# Minibinder variants against a CENP-V/GFA domain-containing protein

The target was a CENP-V/GFA domain-containing protein from Alphaproteobacteria.

Target sequence: MTGRCLCGGVTVRLSMPTDEVGVCHCRLCRRWGGGPWMAVQVPGSEITGETLVVYRSSSFAERGFCGRCGSHVFHRPRQGPELAISTGLLENPDFRIAREIFDDARPPFYRFEADSVKRSGLSMALEWLPKLIGRRLGLR

Starting binder: MERVVRSILRFIIGLLILLEEAESEEDKRNTREALKTGRKLLKVAVPIYNDTGGGKASKEQYKKLLKKVKEFDRPLSKVMQGMQ

Predicted starting complex, target first:
């Protein structure tokens, strides 16, 4: 599966097919794009194009966007294999919202009707802090 | 209660790692606040763990613990959101 930004200056090639969309309701994602971040997790996917700009959005993460048209392309941690690519660059009629993270940070004026696994910030800590500890203790 | 205390300790260890790696003052501040409330949560959880031998707590004990979890939950969520 391939995709492109609005102007075509950035292209993506997915490492694997996927139908499972994750939604992030956190404050940073909403500030970045003006709404929740909807993406697919596709470690090892290729992102190419001379207009790609990488922005270090926090001490722990990077975000990619097209510097020509502004399209948001990816979010990834600075350490580890995880890579989220915007569903907006892709056309897949079988996409379904499977997971919503930071649901405790979702503002009350919107909500998705999808039947999804919902995660709070506490749930995210349970998932991510062990990974961080393992990566720090010399497992790289 | 054993799982509860173990989880709290894992959170605290992870937060210490995050504090060491934090580069912005906002991330440092949020992480310090989460550590502060996490230590207060542990101070409530450990006596309950000792009283129950690591088993199930009473309804009253869980209510007390849940109150402290709510105080920890918000700073922890801010730290985790700031990683995004």
């Amino acid at each position: 599966m391939t995709g492109r930004c609005l102007c075509g200056g950035v292209t993506v090639r997915l490492s694997m097919p996927t139908d499972e969309v994750g939604v992030c309701h956190c404050r940073l994602c909403r500030r970045w794009g003006g709404g929740p971040w909807m993406a697919v997790q596709v470690p090892g996917s290729e992102i190419t194009g001379e207009t790609l700009v990488v922005y270090r959005s926090s001490s722990f993460a990077e975000r990619g966007f097209c510097g020509r048209c502004g399209s948001h392309v990816f979010h990834r941690p600075r350490q580890g294999p995880e890579l989220a690519i915007s569903t907006g660059l892709l056309e897949n009629p079988d996409f379904r919202i499977a997971r919503e993270i930071f649901d405790d940070a979702r503002p009350p004026f919107y909500r998705f009707e999808a039947d999804s696994v919902k995660r709070s910030g506490l749930s995210m800590a349970l998932e991510w802090l062990p990974k961080l500890i393992g990566r720090r203790l010399g497992l790289r | 209660m054993e799982r509860v205390v173990r989880s709290i300790l894992r959170f605290i260890i992870g937060l210490l790692i995050l504090l060491e790696e934090a580069e912005s003052e906002e991330d440092k501040r949020n992480t310090r606040e989460a550590l502060k409330t996490g230590r207060k949560l542990l101070k409530v959880a450990v006596p309950i763990y000792n009283d129950t031998g690591g088993g199930k707590a009473s309804k009253e004990q869980y209510k007390k613990l849940l109150k402290k979890v709510k105080e920890f939950d918000r700073p922890l969520s801010k730290v985790m959101q700031g990683m995004q």

All structures and outcomes were computed predictions, not experimental measurements.

## I17Q and Q81L

I17Q with Q81L ranked far lower than the start, which remained the running best. Binder I17 had packed against target L132, I133 and R136, while binder Q81 had hydrogen-bonded to the backbone of target R27. Glutamine is less hydrophobic than isoleucine, and leucine's side chain cannot hydrogen-bond, so either edit could have hurt. No reliable pose emerged.

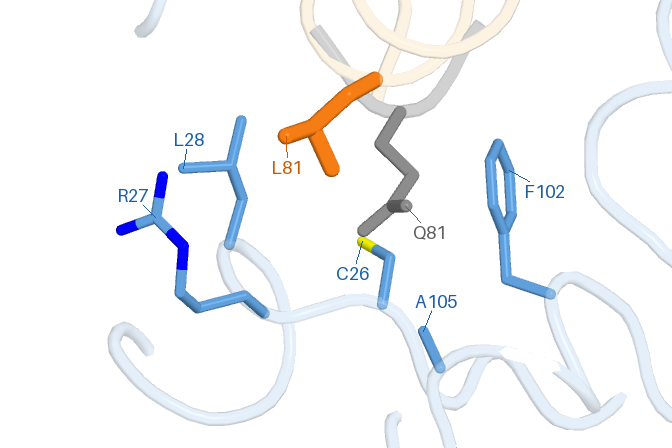
Q81L, with the old side chain gray, the new one orange, and target C26, R27 and F102 blue. The close-ups each come from a single predicted structure, whose polar contacts are dashed; the discussion ignores those that don't recur across predictions.

## M80F

M80F was predicted to be deleterious. The ring kept methionine's contacts with target F102, A125 and L129 and added W128, but hydrogen bonds from binder S77, M83 and Q84 were lost. Its rigid bulk may have displaced the binder's C-terminal end.

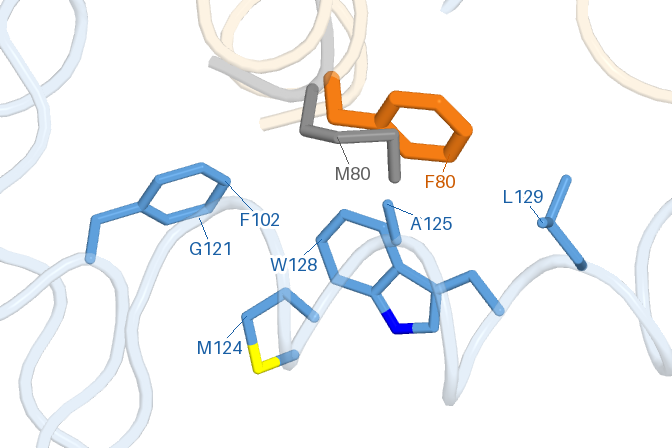
M80F among target F102, A125, W128 and L129.

## L76I

L76I ranked far higher and became the running best. Both side chains touched target L122 and A125 from the binder's third helix, but binder F72 now also reached target L122. Branching nearer the backbone perhaps fitted this hydrophobic patch better.

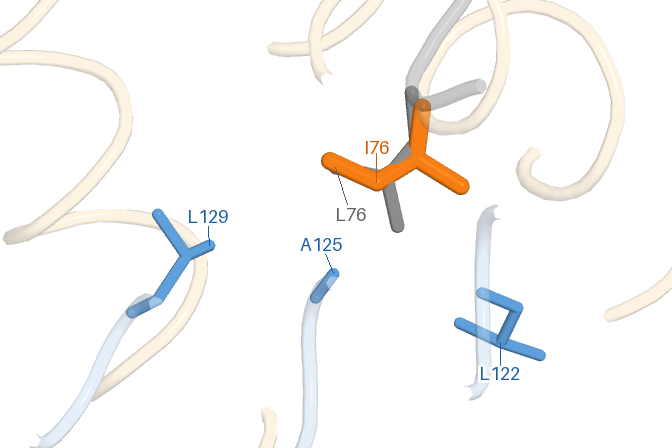
L76I beside target L122, A125 and L129.

## I17V and Q84M

I17V with Q84M was predicted to be neutral and was not kept. Valine held on to target L132 but lost I133 and R136. Methionine preserved the backbone hydrogen bonds of binder position 84 and added packing against target C24, H75 and W128. Gain and loss may have cancelled.

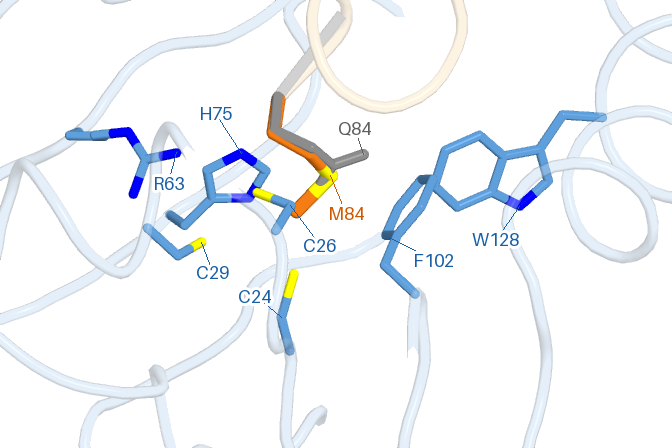
Q84M among target C24, C26, H75, F102 and W128.

## G14M and I17M

Predicted affinity decreased sharply with G14M and I17M. The binder adopted another pose, in which both positions left target L132 and I133 for residues including I101 and F102. Binder G14 had only grazed the target helix, and there may have been no room for a long side chain, although neither edit was isolated.

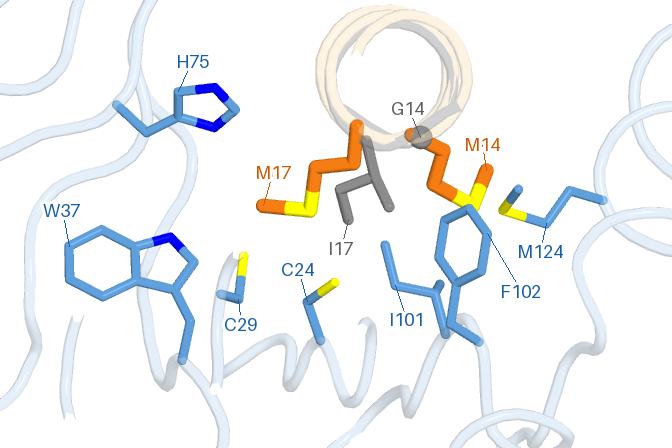
G14M and I17M near target H75, I101, F102 and M124, with the old binder laid onto the new pose.

## I76V

The I76V variant was predicted to bind much more weakly. Valine still touched target L122 but no longer reached A125, and binder F72 lost its contact with target L122. Valine branches like isoleucine but is one carbon smaller, so the position apparently needed reach as well as shape.

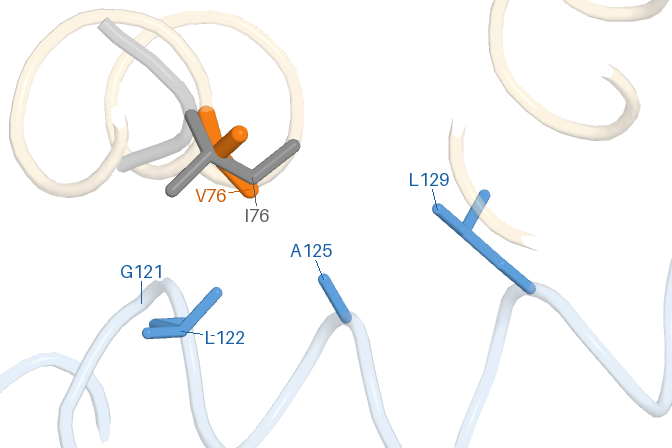
I76V beside target L122, A125 and L129.

## F11L and D73L

F11L with D73L outperformed the running best in silico and was carried forward. Binder D73 had sat near target D104, another negative charge; leucine removed that likely repulsion and packed against target L122. Binder L11 kept target A125 and L126 while giving up L122 and L129, and binder L15 and L18 picked up the latter. Charge relief was a plausible cause, but the edits were not separated.

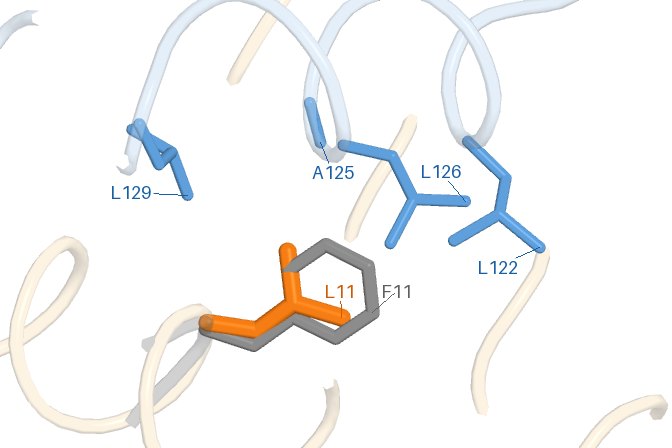
F11L beside target L122, A125, L126 and L129.

## E23K

E23K left predicted affinity about the same and was not adopted. Binder E23 had formed salt bridges with target R56 and R78, whereas lysine placed a like charge near R56. The contacts did not explain this tolerance, though the binder's loop may have been flexible enough to adjust.

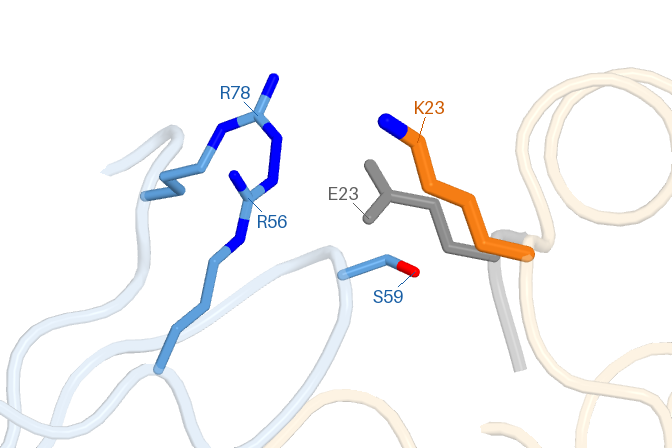
E23K near target R56, S59 and R78.

## E21W and F72I

Together, E21W and F72I ranked far lower. Tryptophan exchanged a salt bridge with target R136 and contact with F60 for packing against Q79, L132 and R136. Binder I72 made no lasting contact where phenylalanine had reached target L122. Either loss could have contributed.

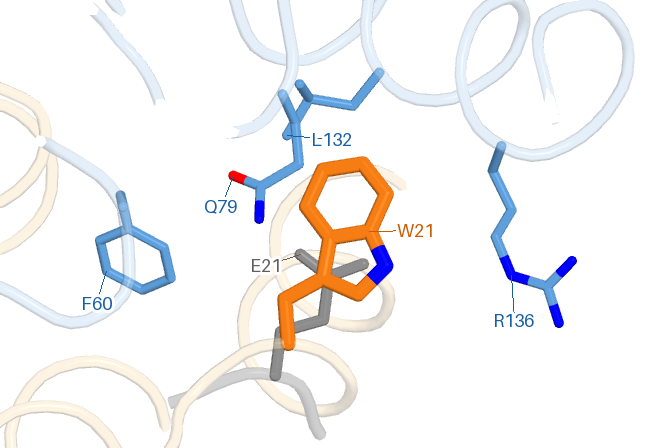
E21W among target F60, Q79, L132 and R136.

## M80Y and Q84M

M80Y with Q84M was predicted to be strongly deleterious. Tyrosine lost target L129 and gained M124 and W128, while the backbone hydrogen bond from binder position 84 to target S57 disappeared. Binder F72 and I76 also lost packing. Since Q84M had been tolerated in another pair and M80F had hurt alone, the ring at 80 was the likelier cause.

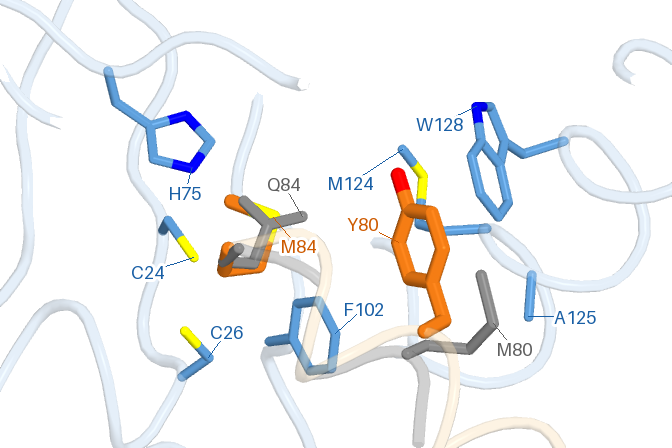
M80Y and Q84M among target C24, H75, F102, M124 and W128.

## L15V and L73V

The L15V and L73V variant underperformed in silico. Binder L15 had rested on target L129, and binder L73 on target L122. The valines only brushed those residues, suggesting that they were too short.

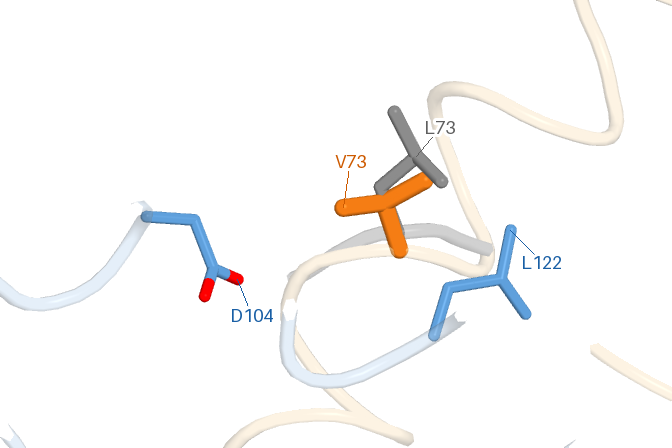
L73V near target D104 and L122.

## Q84R

Q84R caused a large decrease in predicted affinity. The binder's terminal glutamine had nestled against target C26 and F102, with backbone hydrogen bonds to target S57, R63 and H75. Arginine held no stable contact, and the pose changed. A long, positive side chain probably suited the site beside target R63 poorly.

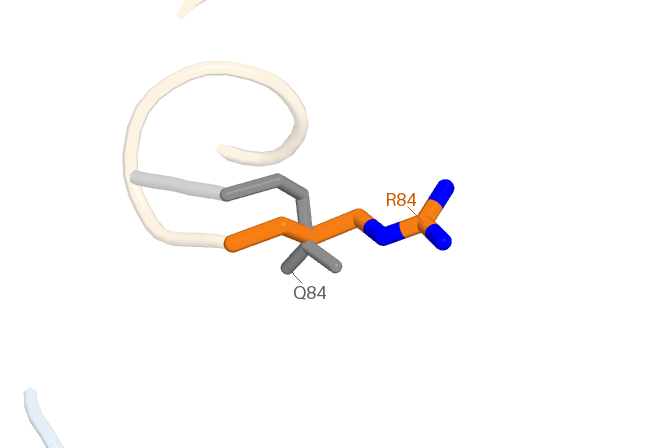
Q84R, with the old binder laid onto the new pose and no target residue close enough to draw.

## R10Y and Q81Y

R10Y with Q81Y ranked far lower. In an altered pose, binder Y10 lay against target R99, I101 and M124. Binder Y81 lost glutamine's packing against target C26 and F102 and its hydrogen bond to the R27 backbone. Both variants replacing Q81 fared badly, though each carried a second edit.

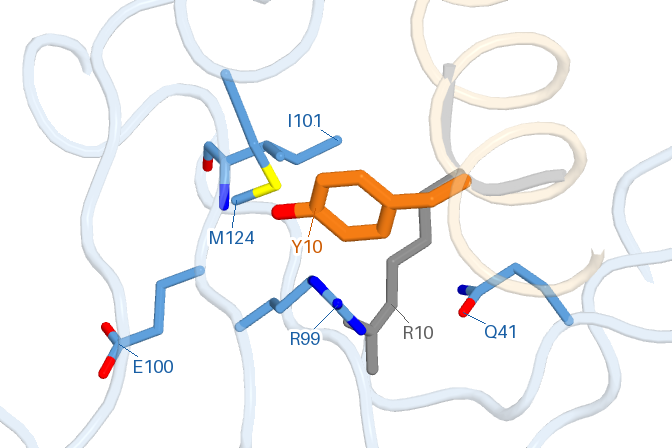
R10Y near target R99, I101 and M124, with the old binder laid onto the new pose.

## E23W and F72Y

With E23W and F72Y, the design was predicted to bind far more weakly. Tryptophan traded salt bridges for packing against target R56, S58 and S59, and binder Y72 came away from target L122. Position 23 had tolerated lysine, so tyrosine's polar hydroxyl near a hydrophobic patch was a reasonable suspect, though tryptophan's bulk could not be excluded.

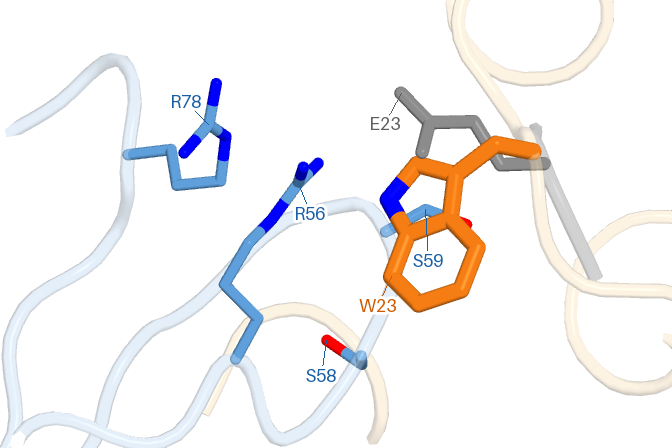
E23W beside target R56, S58, S59 and R78.

## I13M and I76L

I13M with I76L underperformed heavily in silico. Methionine still touched target I133, and leucine still touched target L122 and A125, but binder F72 lost its hold on L122. This mirrored the L76I result and pointed to position 76 as the probable cause.

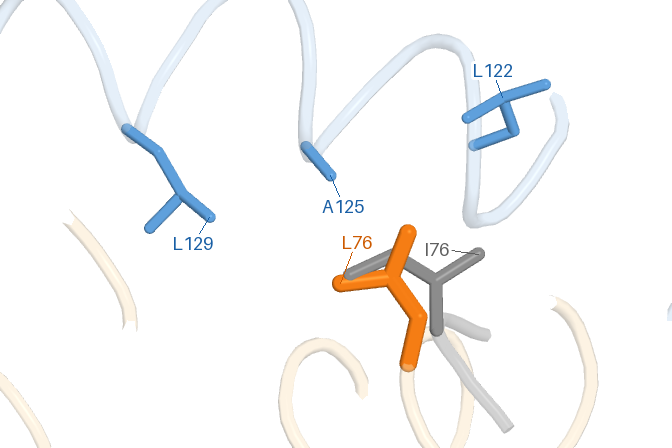
I76L beside target L122, A125 and L129.

## R10T and L18I

Predicted affinity increased with R10T and L18I, and both were kept. Binder R10 had only skimmed target I133, whereas threonine packed against target P130. Binder I18 retained target F60 and L132 but lost L129, and binder Q84 regained target L28. The compact side chains may have seated the first helix better, but neither edit was tried alone.

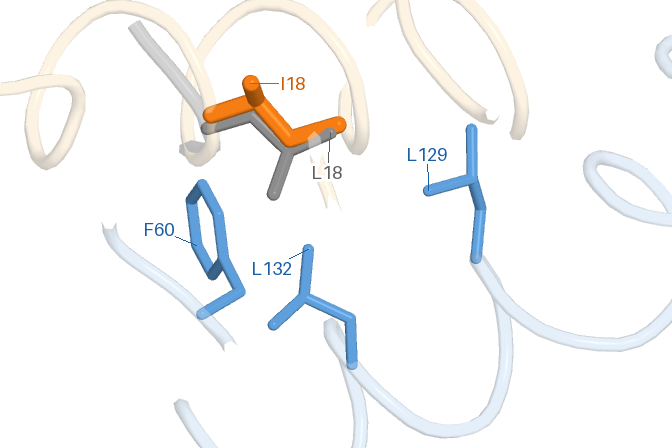
L18I beside target F60, L129 and L132.

## L76I, F11L, D73L, R10T and L18I combined

The best design overall carried these edits and ranked far higher than the start, with a confidently predicted interface.

Final binder: MERVVRSILTLIIGLLIILEEAESEEDKRNTREALKTGRKLLKVAVPIYNDTGGGKASKEQYKKLLKKVKEFLRPISKVMQGMQ

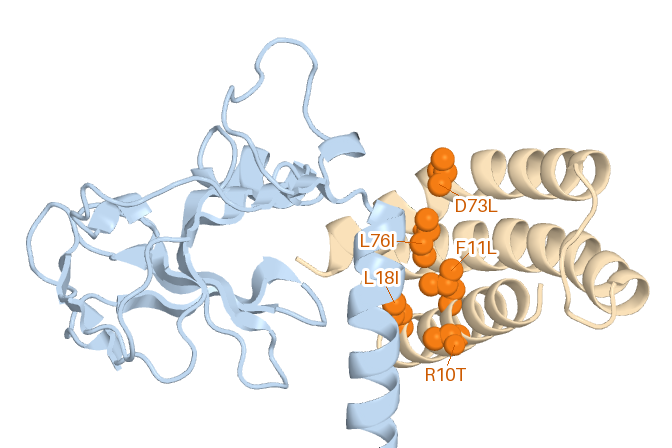
The final complex, with the target pale blue, the binder pale orange and side chains that differ from the start as orange spheres.

## What the predictions favored

The predictions favored closely fitted hydrophobic side chains along the target's helical surface from L122 to I133. The clearest preference was for isoleucine at binder position 76, over leucine or valine. Paired edits gave weaker support to binder F72 and L73 against target L122, and to T10, L11, G14, L15 and I18 in the binder's first helix, with a branched hydrophobic residue at 17.

Around target F102, the preferred binder residues were flexible M80, hydrogen-bonding Q81, and glutamine or possibly methionine at 84. Binder E21 kept its salt bridge to target R136 in the best design, while the charge at binder position 23 appeared dispensable.

The predictions argued against aromatic rings at binder position 80 and arginine at 84 and, less certainly, against bulk at 14, a negative charge at 73 and valines at 15 and 73.